# Covering a greasy patch on ATP synthase subunit delta

How do you cover an oily surface that has polar groups all around its edge? That is the problem posed by this site on ATP synthase subunit delta from Waddlia chondrophila. Leucine, valine and phenylalanine side chains lie beside lysines, asparagines and a histidine, and a binder has to suit both kinds of chemistry. All the structures and binding outcomes here are computed, and none is measured.

Here is the target: MTKASTKYAGILFFLALKKQELETYLFQLQEIKKITSNTHLQEAFASPLVPLQAKKNVLELLFKDKVKEEILLFLKILTEQKKISLITEVIEEFSIKMKKQMGILSIKLISAEKIDEENKLLLQNKLEAKYNKKIEFYEEQSSKIIGGMILLFPNGKILDKSLKTCLEHLRKHLKKGKRHAA

And here is the starting minibinder, 66 residues long: MSKEEKKFKKLVKKVKKEVKKLYKAKGREYSEERAEKFIELAEYLASQGFSPEAIVKVIVMFFAYQ

The predicted pose of the binder on its target:
């Protein structure tokens, strides 16, 4: 990655953050990356034989109805500065900044039986509120789980909500002793 | 022939026709190899949901100067 691509990605990220449109910018920049990944299109934009106005007109044809006006303007500025070849790097760096900002937490669910969708949604909402992150579930069924579920976090943290573990916690609580009633 | 195959054949035919017109207008020989590259671009843009009219315009704009 070049210092120039880092600078441009930072400018786009700051603008998107100020406007509270980070997700919109990411989606539209990914569409630009997808369309501009074609090598023949890249060669045409890089060609010194193609006038600047023709390159700008093509940007209008491809993106006017797909991206915000300020993003289209940004593409035109890159083209004017003969730096449109950096666009893939700029978008990749923006994507990295977005993933870091948005924080997606992937959690493995281990259970004896498939978890119904209503309970899964309730769990997702609770975890999203608790961790202030978007939650993605990967489900796995295991015959070693009698009831309930186990949650495996990416950092190695384990939340064991199995029936076996709940009963063990209750047993420990009872063994901790009884106080004499007054 | 499916409806989608028929539409794609029309796009390819239209792209080839416009490229040949540009070669003739510039006094250049039509190159099937070069035309194949523009057809590949047209196929890619079609897969991205662009209209045949927009695709032809993009190809004509870029080819007119090469």
């Amino acid at each position: 990655m070049t210092k120039a691509s880092t600078k441009y990605a930072g400018i786009l990220f700051f603008l998107a953050l100020k406007k509270q449109e980070l997700e919109t910018y990411l989606f539209q920049l990914q569409e630009i990356k997808k369309i501009t990944s074609n090598t023949h299109l890249q060669e045409a934009f890089a060609s010194p034989l193609v006038p600047l106005q023709a390159k700008k007109n093509v940007l209008e044809l491809l993106f006017k109805d797909k991206v915000k006006e300020e993003i289209l303007l940004f593409l035109k500025i890159l083209t004017e500065q003969k730096k449109i070849s950096l666009i893939t790097e700029v978008i990749e760096e923006f994507s990295i900044k977005m993933k870091k900002q948005m924080g997606i937490l992937s959690i493995k669910l281990i259970s004896a039986e498939k978890i119904d969708e209503e309970n899964k949604l309730l769990l997702q909402n609770k975890l999203e509120a608790k961790y202030n992150k978007k939650i993605e579930f990967y489900e796995e069924q295991s015959s070693k789980i009698i009831g309930g579920m186990i949650l495996l976090f990416p950092n190695g943290k384990i939340l064991d909500k199995s029936l076996k573990t709940c009963l063990e916690h209750l047993r420990k609580h009872l063994k901790k002793g009884k106080r004499h009633a007054a | 022939m499916s409806k989608e195959e028929k539409k794609f054949k029309k796009l390819v035919k239209k792209v080839k026709k416009e490229v040949k017109k540009l070669y003739k207008a510039k006094g250049r020989e039509y190159s099937e190899e070069r035309a194949e590259k523009f057809i590949e671009l047209a196929e890619y843009l079609a897969s991205q949901g662009f209209s045949p009219e927009a695709i032809v315009k993009v190809i004509v704009m870029f080819f007119a100067y090469q």

The binder meets the target with its second and third helices and the loop between them. Each candidate is built on the best design so far and compared with it. Substitutions always refer to the binder.

## L41Y/Y44V

We begin on helix 2. Binder L41 rests against the target's own L41. Binder Y44 packs on target I35 and N38, and hydrogen-bonds to S37 and the K34 backbone.

This variant is predicted to associate less readily than the starting design. It has no reliable pose, so we cannot read its contacts. Crowding at 41 or lost ring packing at 44 could be responsible.

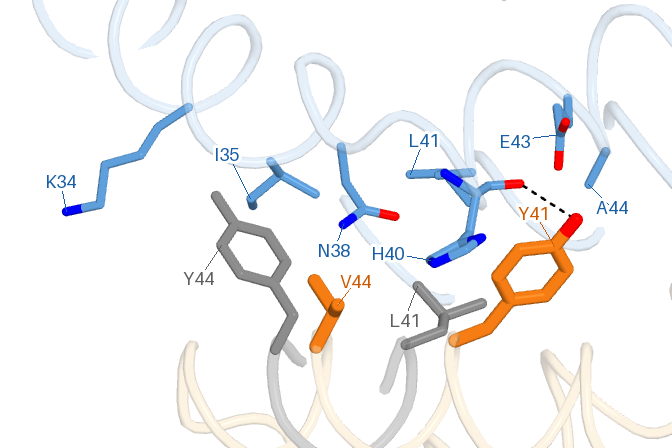
L41Y/Y44V near target I35, N38 and L41, with old side chains gray, new ones orange and target residues blue. Throughout, dashed lines are the polar contacts of just the one model drawn; the text follows the consensus of the predictions, so the two can differ.

## L41H/Y65F

Now histidine replaces the leucine facing target L41, while binder Y65, which lies on target V50, P51 and A54, loses its hydroxyl.

Predicted binding suffers, and the model cannot place the binder with confidence. A polar ring may suit a leucine neighbor poorly, but we cannot separate that from the missing hydroxyl.

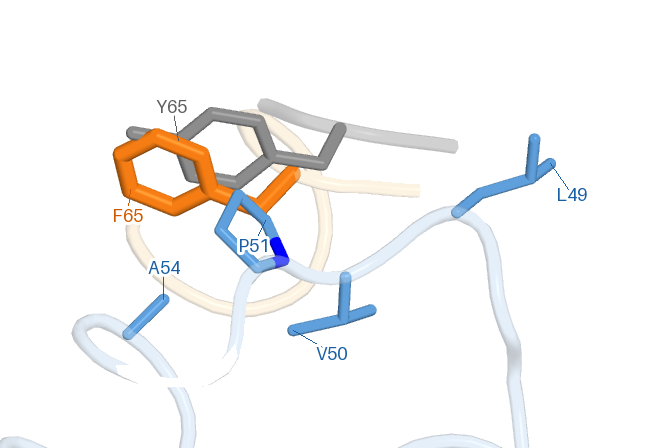
Y65F laid onto the earlier design's pose, beside target V50, P51 and A54.

## L45I

Binder L45 only grazes target I35 and L62. We swap it for its isomer.

L45I leaves the predicted hold on the target looser, with no dependable pose. Isoleucine branches close to the backbone and is less comfortable in a helix, so leucine's particular shape may matter to the binder's own packing.

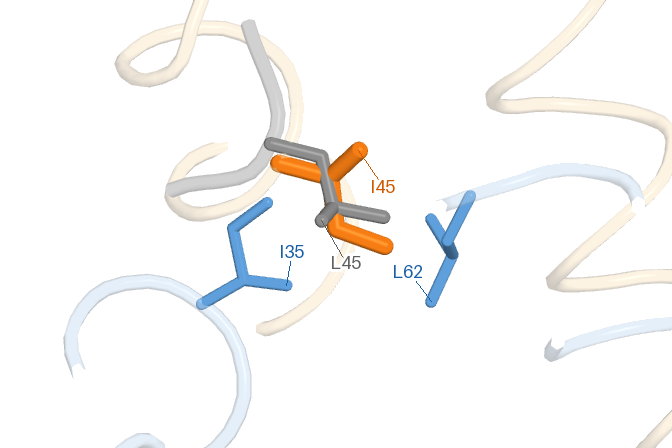
L45I with target I35 and L62.

## Y44T/Y65L

Both interface tyrosines change here: binder Y44, by target K34, I35, S37 and N38, and binder Y65, over target V50, P51 and A54.

The computed bond with the target is weaker, and the pose is uncertain. Smaller side chains probably cover less of these surfaces, though either substitution could account for the loss.

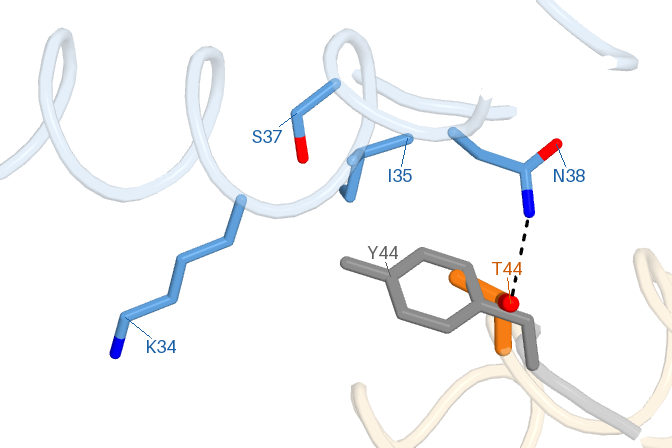
Y44T beside target K34, I35, S37 and N38.

## A54T/M61I

On helix 3, binder A54 has no lasting contact with the target, while binder M61 lies across target N57, V58 and L61.

The variant is predicted to associate more readily, and both substitutions are carried forward. Binder T54 now reaches target L61, and binder I61 packs on target A54 and V58. Threonine adds reach, and isoleucine is less flexible than methionine, so either might make a snugger fit against these nonpolar residues.

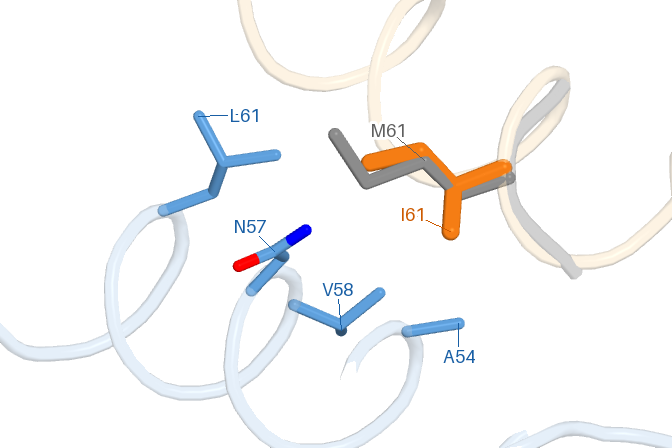
M61I among target A54, N57, V58 and L61.

## L45G/K57Y

Binder L45, at the fringe of target I35 and L62, loses its side chain. Binder K57, which leans on target L61, becomes aromatic.

Modelled binding suffers badly, and no trustworthy pose emerges. Glycine tends to destabilize a helix, which makes it a plausible culprit, but the tyrosine may also fit poorly.

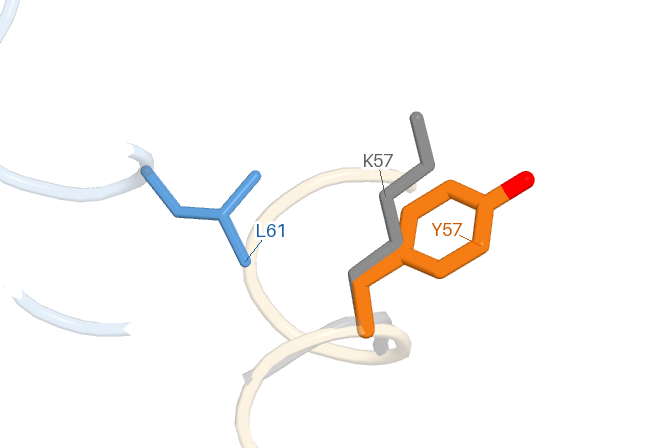
K57Y laid onto the earlier design's pose, next to target L61.

## L45M/I61Y

This candidate puts methionine at that same fringe position, 45, and tyrosine in place of binder I61, which sits on target A54 and V58.

The pair leaves the predicted hold looser. Binder M45 just brushes target L62. Binder Y61 keeps the old contacts, adds target L61 and hydrogen-bonds to N57, while binder F62 gains target K55. But three contacts disappear: binder Y44 to target S37, binder Q48 to target I35, and binder V58 to target L62. Perhaps the larger ring gains locally while shifting the rest of the interface.

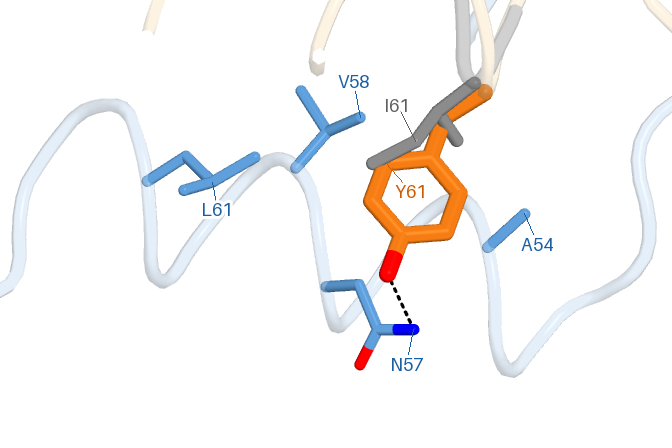
I61Y with target A54, N57, V58 and L61.

## Q48R

Binder Q48, toward the end of helix 2, packs on target I35 in the best design so far.

In the Q48R variant, the predicted bond with the target is stronger, and we keep the arginine. It forms a salt bridge with target E31 and packs along K34. That brings two positive charges close together, but the long side chain's packing and its access to the glutamate seem to outweigh the repulsion.

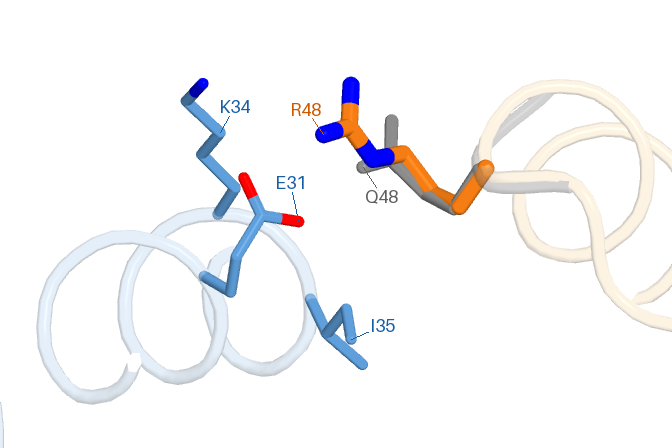
Q48R near target E31, K34 and I35.

## Y44F/F50R

Binder Y44 gives up the hydroxyl that bonds to target S37 and the K34 backbone. In the loop, arginine replaces binder F50, which touches target I35, L62 and K66.

The variant is expected to associate about as readily as the best design so far, and we do not adopt it. Binder F44 still packs on target I35 and N38. Binder R50 loses I35, keeps L62 and K66, and hydrogen-bonds to the L62 backbone, with its charge near that of K66. Binder L41 also gains target H40, and binder L45 settles onto target L62. Gains and losses may simply cancel.

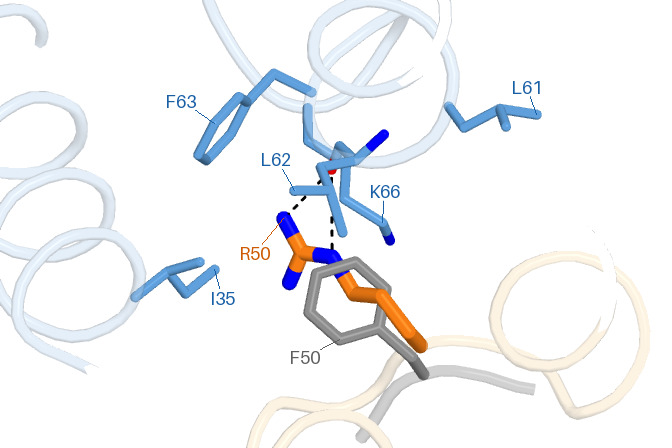
F50R beside target I35, L62 and K66.

## K37H

Binder K37, on helix 2, packs against target H40.

With histidine there, predicted binding suffers. The new residue still touches H40, so the contacts do not explain the result. Lysine's long, flexible, charged side chain may suit this edge better.

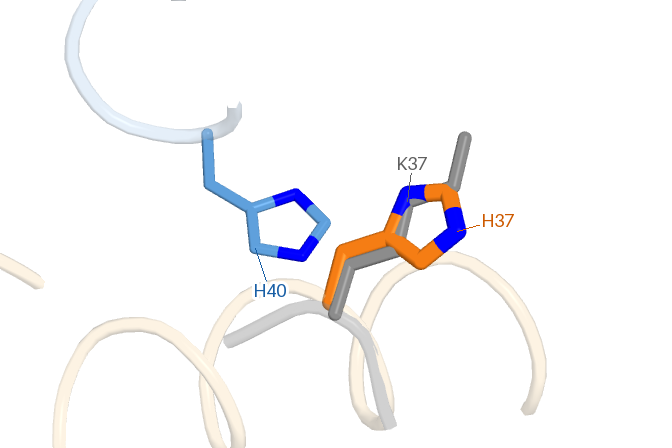
K37H next to target H40.

## E40R/V58Y

Binder E40 hydrogen-bonds to target H40. Binder V58 nestles among target V58, L61 and L62.

E40R/V58Y leaves the modelled hold far looser, without a credible pose. Tyrosine is probably too large for the valine's place, and arginine cannot accept a hydrogen bond as glutamate does. Either problem might be enough.

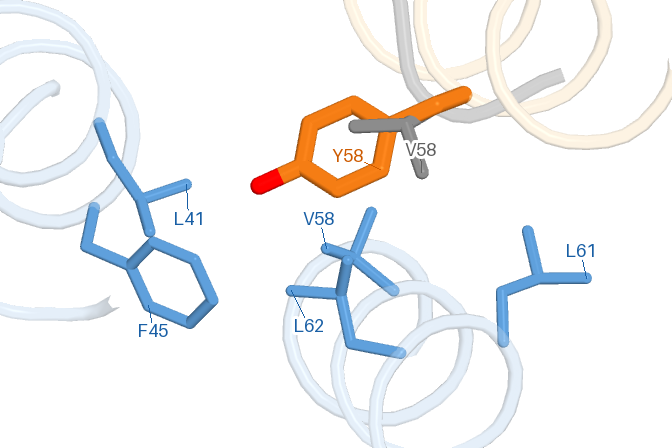
V58Y among target L41, F45, V58, L61 and L62.

## K37E/T54V

We reverse the charge of binder K37, beside target H40, and exchange the hydroxyl of binder T54, beside target L61, for a methyl.

The computed bond is weaker. Both new residues keep the same partners, so the contacts offer no explanation. Losing the lysine could matter, as it does with K37H, but the valine is not cleared.

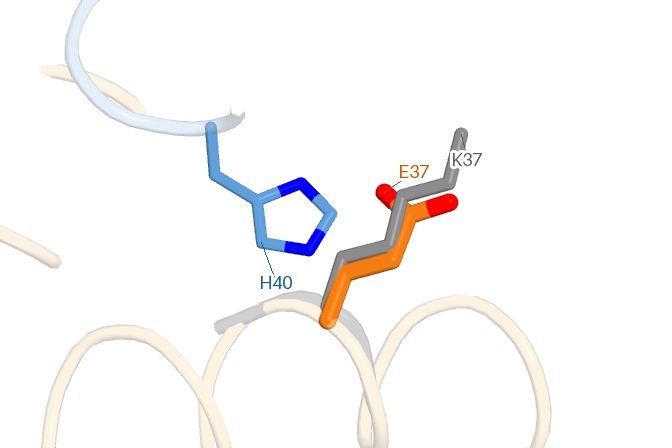
K37E next to target H40.

## I61V/Y65R

Binder I61, on target A54 and V58, shrinks by one carbon. Binder Y65, on target V50, P51 and A54, becomes positively charged.

This variant is predicted to associate far less readily. Binder V61 keeps both partners, but binder R65 loses target A54, and the contact between the two chains' L41 residues disappears. Arginine is probably a poor cover for this nonpolar patch, and the smaller valine may add to the loss.

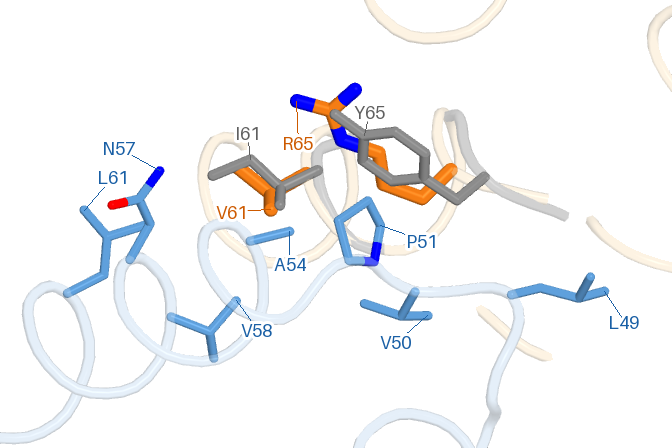
I61V/Y65R with target V50, P51, A54 and V58.

## K37L/Y44F

Leucine replaces binder K37 against target H40, and binder Y44 again sheds the hydroxyl that reaches target K34 and S37.

Predicted binding suffers. Binder L37 still touches H40, which binder L41 now contacts too, and binder F44 keeps target I35 and N38 without the hydrogen bonds. Suspicion falls on position 37, since every replacement of its lysine accompanies a loss, but this pair cannot prove it.

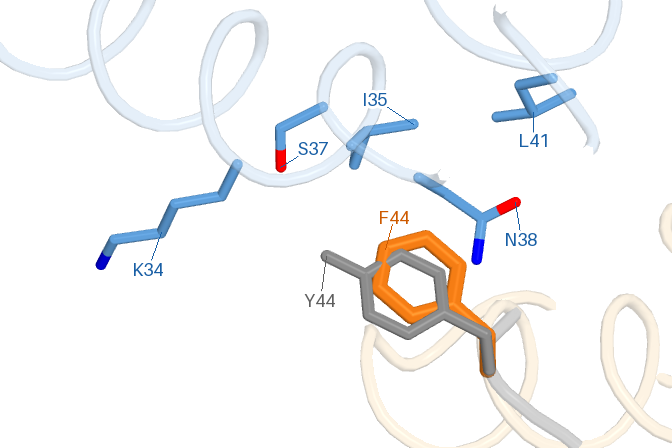
Y44F beside target K34, I35, S37 and N38.

## Y44E/F62E

Two binder rings become glutamates: Y44, on target I35 and N38, and F62, which is surrounded by target L41, A44, F45, V50 and V58.

The substitutions leave the expected hold far looser, and the binder finds no convincing pose. Burying a carboxylate where F62 sits would mean stripping away its water with no countercharge in return. Removing the ring at 44 may compound that cost.

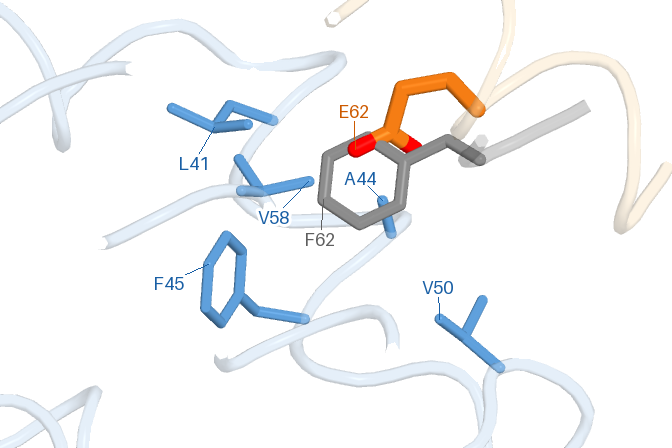
F62E among target L41, A44, F45, V50 and V58.

## L45I with A54T/M61I/Q48R in place

We return to binder L45, which in the best design so far only skims target L62.

In this L45I variant, the predicted bond is much weaker. Isoleucine skims L62 as well, so the contacts cannot account for the drop. Once again, the likely issue is how leucine's shape supports the binder's helix and packing.

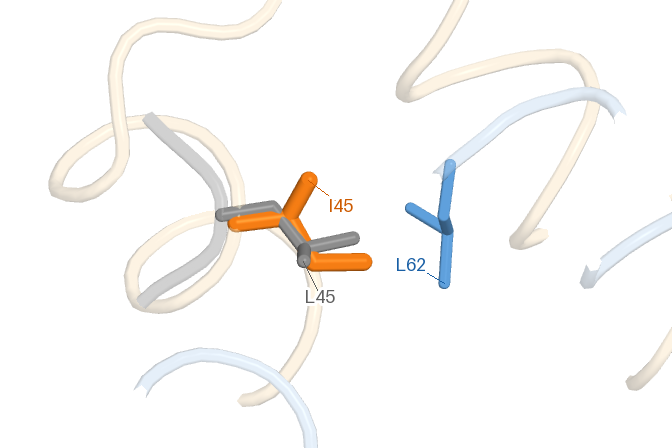
L45I next to target L62.

## Y44F/F63A

Binder Y44, packed on target I35 and N38 and bonded to K34 and S37, becomes phenylalanine. Binder F63, on helix 3 with no steady target contact, becomes alanine.

The variant is predicted to associate far more readily, and both substitutions stay. Binder F44 retains the packing without the hydrogen bonds, and A63 remains away from the target. Elsewhere, binder L41 gains target H40 and binder Q66 gains target V50. Y44F brings no net gain in its other pairings, so removing the bulk at 63 may let the helices settle differently. Neither substitution is tested alone, however.

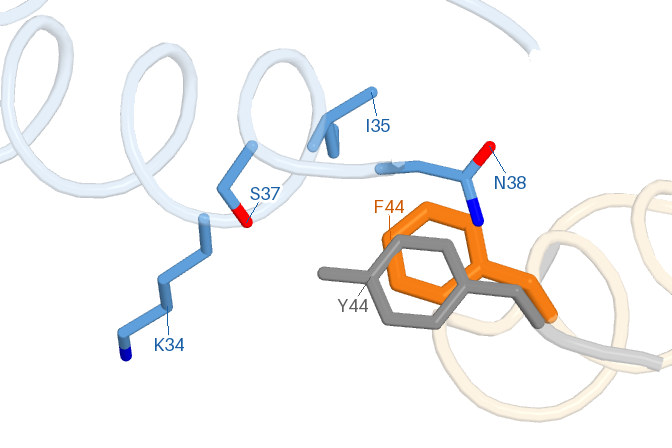
Y44F with target K34, I35, S37 and N38.

## What this target asks of a binder

The best design overall carries Y44F/Q48R/A54T/M61I/F63A. It has a confidently modelled interface and is predicted to bind far better than the start.

Here is its sequence: MSKEEKKFKKLVKKVKKEVKKLYKAKGREYSEERAEKFIELAEFLASRGFSPETIVKVIVIFAAYQ

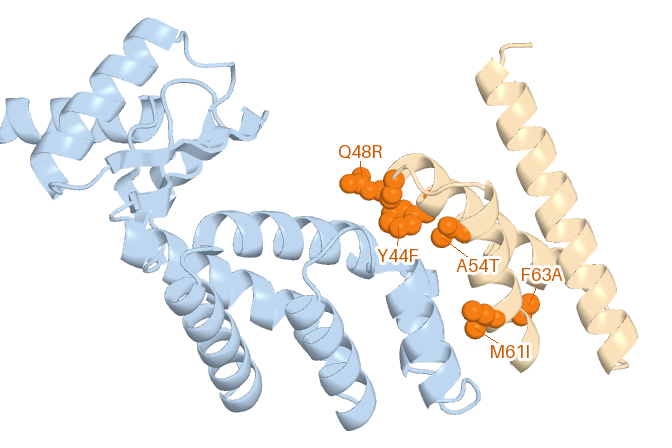
The whole final complex, with the target pale blue, the binder pale orange and side chains that differ from the start as orange spheres.

The predictions favor a nonpolar center with closely fitted shapes. Binder F62 fills the space among target L41, A44, F45, V50 and V58. Around it, they favor leucine at binder 41, a small valine at 58, and T54 together with I61 along the target helix that carries V58 and L61.

On the flanks, they favor rings: binder F44 on target I35 and N38, where the hydroxyl appears dispensable, and binder Y65 over target V50 and P51. Binder F50 covers target I35 and L62, though arginine is tolerated there alongside Y44F.

At the rim, they favor long, charged side chains, with binder K37 and E40 by target H40, binder K57 on target L61, and binder R48 along target K34. The arginine's salt bridge to E31 is absent from the final model, so it may not be essential. Positions with little or no target contact also appear to count: the predictions favor leucine at binder 45 and, together with F44, alanine at 63.

They disfavor isoleucine at binder 45 and histidine at 37, each tested alone. On the less direct evidence of paired substitutions, they also argue against charge at binder 62 or 65, small side chains at 44, and bulky rings at 41, 58 or 61.